Client: The site on my target, a PqqD family protein from an unclassified Sphingomonas, is largely helical and mixes acidic side chains with an arginine and nonpolar groups. How does an antibody Fv complement such a surface?

The target sequence: MTLAPSAVLSRSATLIEAEVDDELLGLHIDSGLCYGLNATAAAIWNRIATPLRFDTLVDWLVDEFSVAHDQCVVEASALIAELAADGLIRIDGDPAH

The starting Fv: VH: QVQLTESGPGLVAPSQSLSITCTVSGFSLSEDRVHWVRQPPGKGLEWLVVIEHDGDTDYNSALKSRLSISKDNSKSQVFLKMNSLQTDDTAMYYCARDKSMSYWGQGTTLTVSS VL: DIELTQSPATLSVTPGDSVSLSCRASQSVSEGLHWYQQKSHESPRLLIKYVNTRHSGIPSRFSGSGSGTDFTLSINSVETEDFGMYFCQQNEDYPATFGGGTKLEIK

Co-folded model of the target and the binder:
């Protein structure tokens, strides 16, 4: 359900990116697929340009968006799982993923 | 609007105990962490302790035997206790919110003097 | 405990100069490195969080860079209100620690 705090997140795809306000449009050249990343997904994508632990990402999101810590863990885990299922994010160090 | 306000005794004799309170508003103590940081006059910042949203704590290694932290979520208050005060504990004491310490109180001065 | 070493201890500049302040960690702090400004008789003010993320309301002349153990705060075209103390802080691993500070003063 939620990612392990020590899980390491990294990008697993290269996108041609265009920013529109706080959102991101991405074209995956190899597959030709286009992705729309809302403000939260765009923030996560931008933050993991270098590999990052999930607990550090959560701390950053809580600081940046002033949200409750435990709710952020749940929502960020769900969003990261969606991005991983699309092949955009790689999750290392989490047995459930 | 997030606010933190420190309150304490101002002047304390050596060997006594410090008890100071951080009162918060604009967020719930069940949502994020609060730190205590002190600054001796004319010197740098020294991190003391954190209490996490879930009540977990971590302490400055050199001061751990003299420090304790607690909170009352319903009163929006965080409490710092420090035992066995000496004159070099004289400092401004701040509380601060979140991991990156984005929000600071104005601080409260503690003077340890006989 | 992770020791943070800031250099130089004092930096004297003229308004309009561009400067870099160094913070070096005794072991990797990954991205858990933050920068604060403190003016005389004021509380510390967060400038840069997580190495390179500017805090809300901080002017764009402030930027952060680095990774692992070696970090830099850059100020492009110093303004008169920028003079004061600058501290780096890590809290990747508790206990959190502060650097000793760099004083930015007018030449």

Consultant: Covering a charge costs it water, so the antibody has to offer something in return. All structures and binding effects here are computed, not measured. HC and LC mark the antibody's heavy and light chains, numbered sequentially along each; residues without a chain label are the target's.

Client: How does HC S100D fare? This CDR-H3 serine hydrogen-bonds to target D63 through both backbone and side chain.

Consultant: It is predicted to impair binding, so the starting design remains the baseline. The mutant has no reliable modelled pose, plausibly because the new carboxylate repels D63.

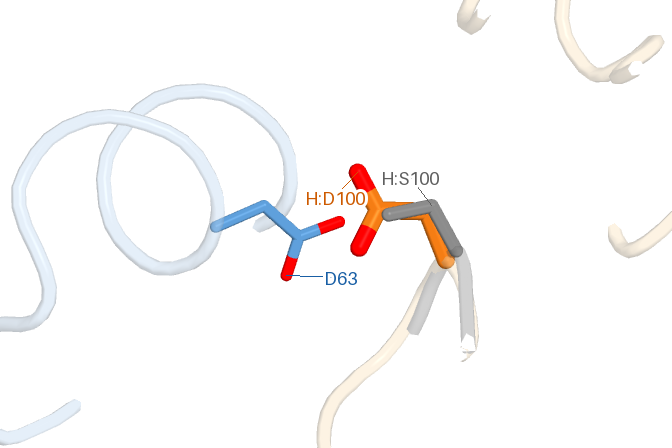
HC S100D overlaid on the baseline pose near target D63, with the old side chain gray, the new one orange and target residues blue. Only one of the repeated predictions is pictured each time, with dashes for its possible hydrogen bonds; a bond that most other predictions lack is treated as absent in the text.

Client: And HC S100G, which removes the hydroxyl that bonds to D63?

Consultant: Predicted affinity rises, making this the baseline. The backbone bond to D63 survives, and LC Y50 gains a hydrogen bond to the backbone of D59. Glycine may let the neighboring loops settle differently.

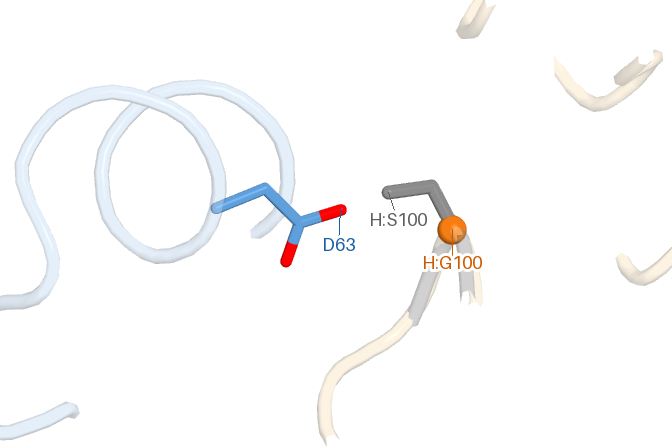
HC S100G beside target D63.

Client: What about LC E92P in CDR-L3, where the glutamate only grazes T56?

Consultant: That is predicted to be strongly deleterious and is dropped. No dependable pose emerges. So faint a contact cannot explain this; proline may distort the loop.

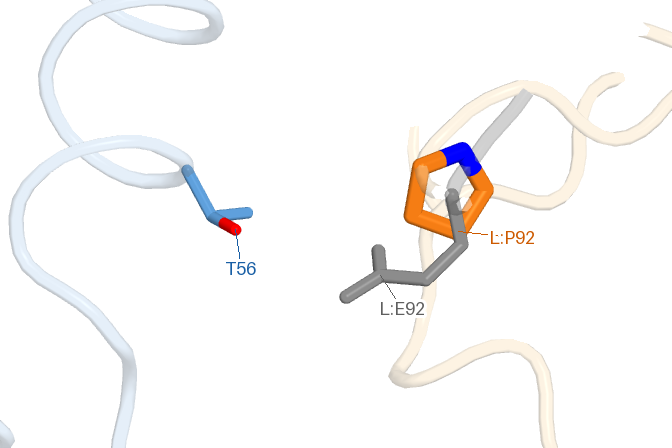
LC E92P overlaid on the baseline pose near target T56.

Client: HC D32, in CDR-H1, sits close to the like charge of D63. What does HC D32F do?

Consultant: It is predicted to improve binding and joins the baseline. The ring rests against V62, S66 and V67, while HC R97 gains a hydrogen bond to S66. The replacement probably both relieves repulsion and covers a partly nonpolar patch.

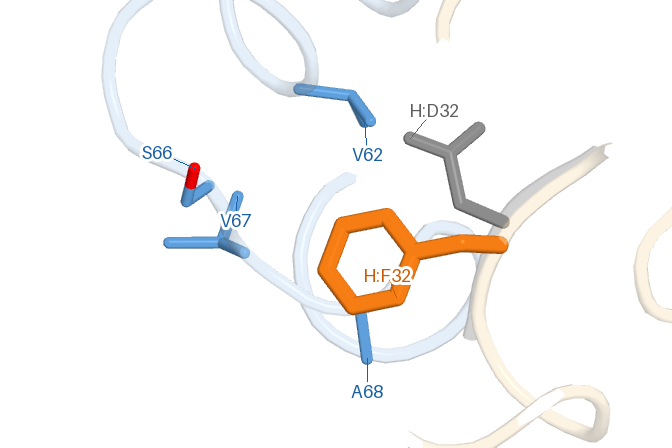
HC D32F with target V62, S66, V67 and A68.

Client: Suppose that ring on V62, S66 and V67 becomes glutamate, in HC F32E?

Consultant: Predicted affinity falls sharply, so phenylalanine stays. Glutamate hardly reaches those residues, and likely gives up packing while returning negative charge to an acidic neighborhood.

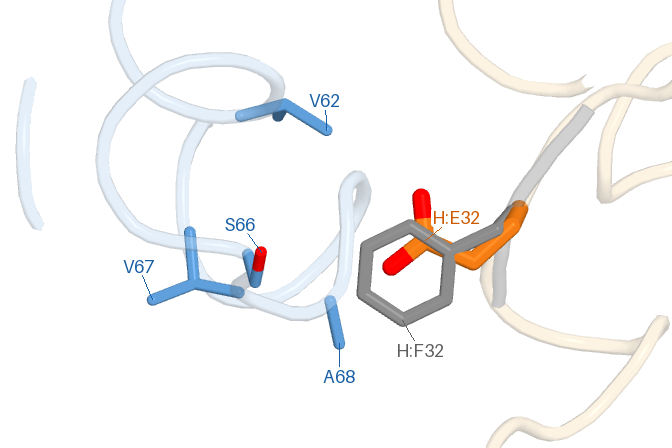
HC F32E with target V62, S66, V67 and A68.

Client: In CDR-L1, LC E31 forms a salt bridge with R47 and lies against L52. How about LC E31V?

Consultant: The replacement is predicted to be beneficial and is carried forward. Valine only brushes R47, L52 and T56, so the contacts don't explain the gain. Perhaps shedding negative charge near an acidic target outweighs the salt bridge.

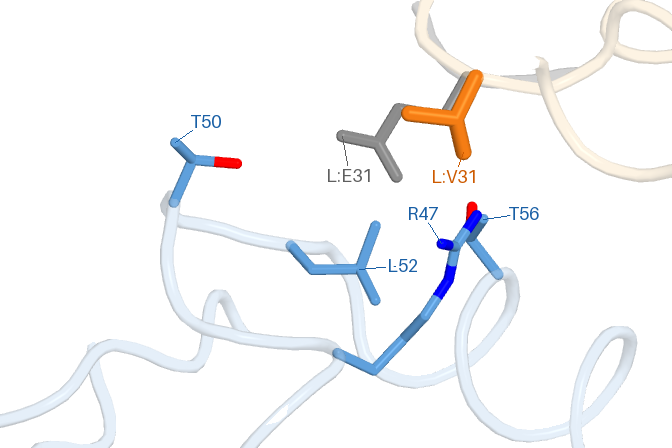
LC E31V with target R47, T50, L52 and T56.

Client: Back at the phenylalanine covering V62, S66 and V67, what happens with HC F32T?

Consultant: It is predicted to impair binding severely, and the baseline stands. Threonine keeps just a glancing contact with V62, and LC T53 loses its hydrogen bond to W60. Since threonine is uncharged, the ring's packing seems to matter beyond simply removing an acid.

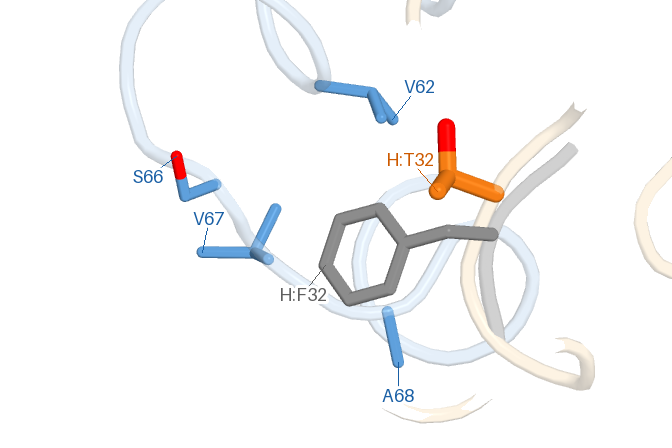
HC F32T with target V62, S66, V67 and A68.

Client: LC Y50, in CDR-L2, lies against D59, W60 and D63. It hydrogen-bonds to D63 and the backbone of D59, and its own backbone bonds to R47. What of LC Y50L?

Consultant: Predicted affinity falls steeply, and tyrosine is retained. The mutant cannot be placed with confidence. Leucine has neither the flat ring nor the hydroxyl, which probably serve this mixed surface together.

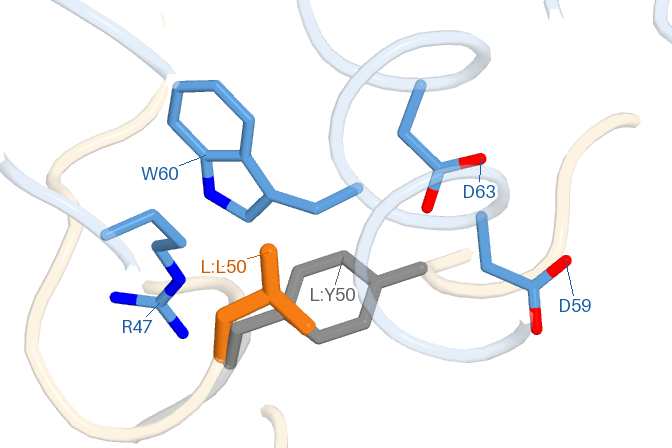
LC Y50L overlaid on the baseline pose with target R47, D59, W60 and D63.

Client: And LC K49Y + LC Y50M? That changes the same tyrosine and a framework lysine that leans on E64 and salt-bridges to it.

Consultant: The pair is predicted to be highly deleterious, so neither is kept. There is no trustworthy pose. Losing the salt bridge, the tyrosine's contacts or both could be responsible; the lysine's share is not isolated.

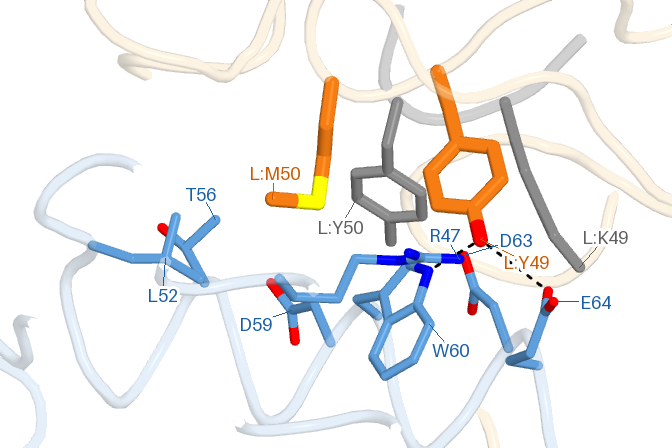
LC K49Y + LC Y50M with target R47, L52, T56, D59, W60, D63 and E64.

Client: How does HC G100S + LC G32L compare? The HC glycine bonds to D63 through its backbone, while the LC glycine, in CDR-L1, has no consistent target contact.

Consultant: Together they are predicted to improve binding, and both enter the baseline. Serine regains its side-chain bond to D63 and leucine settles against T56, though HC K99 loses its salt bridge to D59. The new packing may help, given that glycine was favored over serine earlier, but neither replacement is assessed alone in this background.

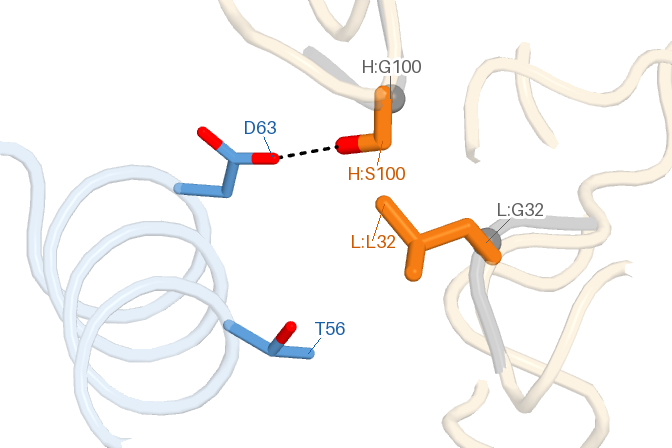
HC G100S + LC G32L with target T56 and D63.

Client: What about LC Y50D? The tyrosine still contacts D59, W60 and D63, hydrogen-bonding to D63 and the D59 backbone.

Consultant: Predicted affinity falls a long way, leaving the baseline unchanged. No convincing pose appears. Aspartate presumably forfeits the ring's packing and sets a negative charge against D59 and D63.

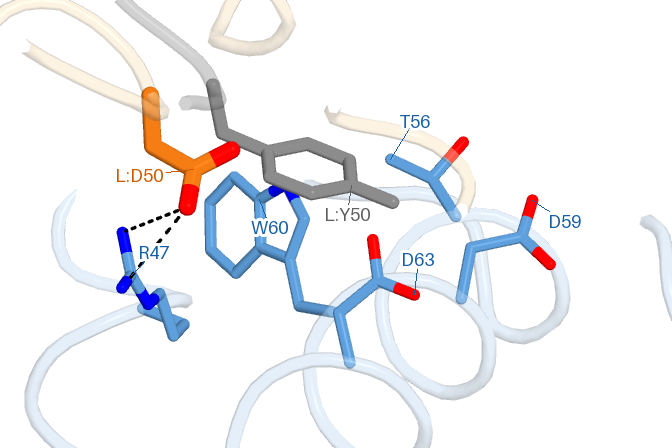
LC Y50D with target R47, T56, D59, W60 and D63.

Client: HC S102, in CDR-H3, only skims D63. What does HC S102D bring?

Consultant: It is predicted to impair binding greatly and is discarded. The aspartate sits near D63. Although LC K49 now contacts D63 and salt-bridges to it, HC E31 loses its backbone bond to H69, and HC F32 loses its packing against S66 and V67. Local repulsion may be shifting the wider interface.

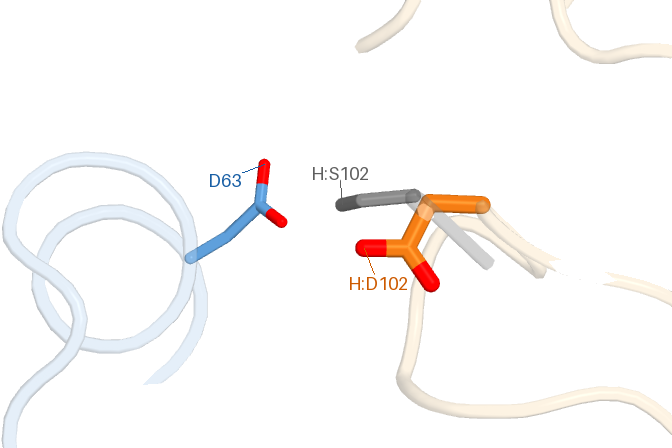
HC S102D beside target D63.

Client: Consider HC E31M + LC Y50R. The CDR-H1 glutamate rests on A68 and bonds backbone to backbone with H69; the tyrosine engages D59, W60 and D63.

Consultant: This mutant is predicted to be very deleterious, so the baseline holds. Its pose is uncertain. Losing the tyrosine is a plausible cause, consistent with the other replacements there, but the methionine may contribute.

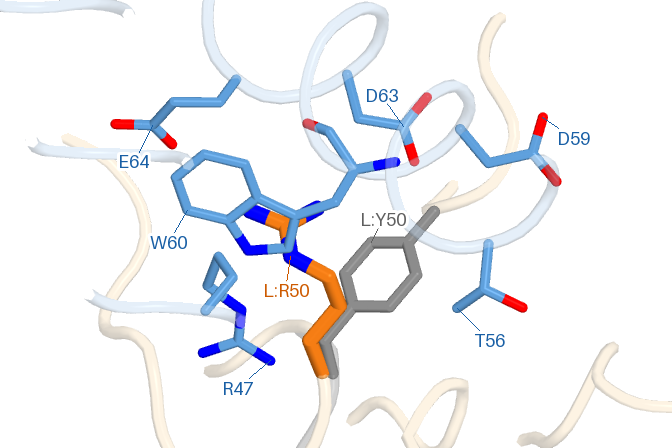
LC Y50R overlaid on the baseline pose with target R47, T56, D59, W60, D63 and E64.

Client: What if HC F32P replaces the ring lying on V62, S66 and V67?

Consultant: Predicted affinity falls, and phenylalanine remains. Proline makes no lasting target contact. HC H53 gains a hydrogen bond to H69, but HC E31 loses its backbone bond to that residue. Lost packing and an altered loop shape are likely reasons.

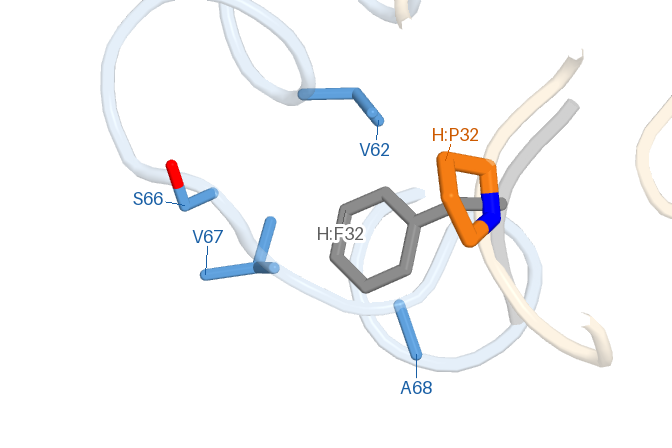
HC F32P with target V62, S66, V67 and A68.

Client: And LC L32R, where leucine sits against T56?

Consultant: That is predicted to be about neutral, so the baseline keeps leucine. Arginine contacts and hydrogen-bonds to T56, and forms salt bridges with D55 and D59. HC H53 gains packing against D70, while LC Y50 loses its bond to the D59 backbone. That loss and the cost of desolvating charges may cancel the gains.

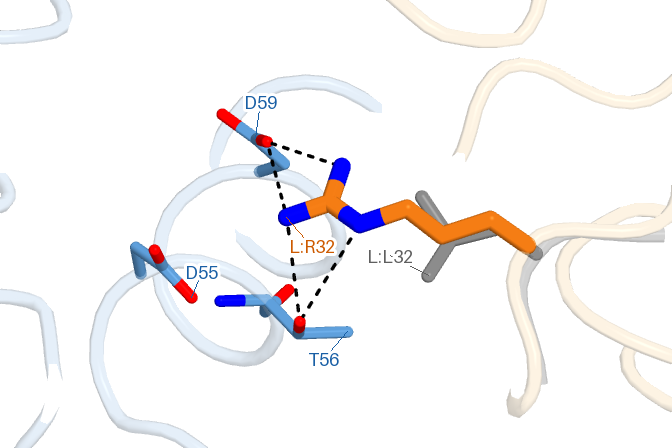
LC L32R with target D55, T56 and D59.

Client: Which design comes out best overall?

Consultant: The one carrying HC D32F + LC E31V + LC G32L, with the original serine back at HC 100. Its predicted affinity is far above that of the start, and its interface is modelled with confidence.

Its sequence: VH: QVQLTESGPGLVAPSQSLSITCTVSGFSLSEFRVHWVRQPPGKGLEWLVVIEHDGDTDYNSALKSRLSISKDNSKSQVFLKMNSLQTDDTAMYYCARDKSMSYWGQGTTLTVSS VL: DIELTQSPATLSVTPGDSVSLSCRASQSVSVLLHWYQQKSHESPRLLIKYVNTRHSGIPSRFSGSGSGTDFTLSINSVETEDFGMYFCQQNEDYPATFGGGTKLEIK

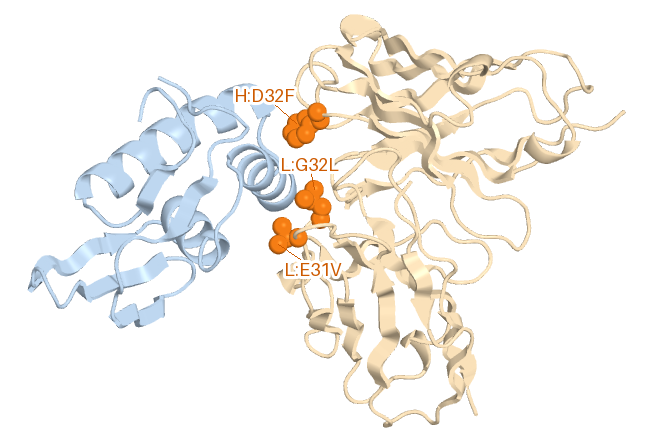
The whole final complex, with the target pale blue, the binder pale orange and the side chains that differ from the start as orange spheres.

Client: So what does this target want from a binder?

Consultant: The predictions favor two aromatic anchors: phenylalanine at HC 32 over V62, S66 and V67, and tyrosine at LC 50, offering a ring and a hydroxyl to the patch of D59, W60 and D63. They prefer valine to glutamate at LC 31, and accept leucine or arginine at LC 32 against T56. HC 100 suits a small residue whose backbone bonds to D63.

Around these, the modelled interface pairs HC R33 with D59 and LC K49 with E64, with hydrogen bonds to R47, W60, S66, H69 and D70, though their individual contributions are not isolated. The predictions argue against acids near D63 at HC 32, HC 100, HC 102 or LC 50, against proline at HC 32 or LC 92, and against giving up either ring. They favor preserving close packing, and do not reliably reward extra salt bridges.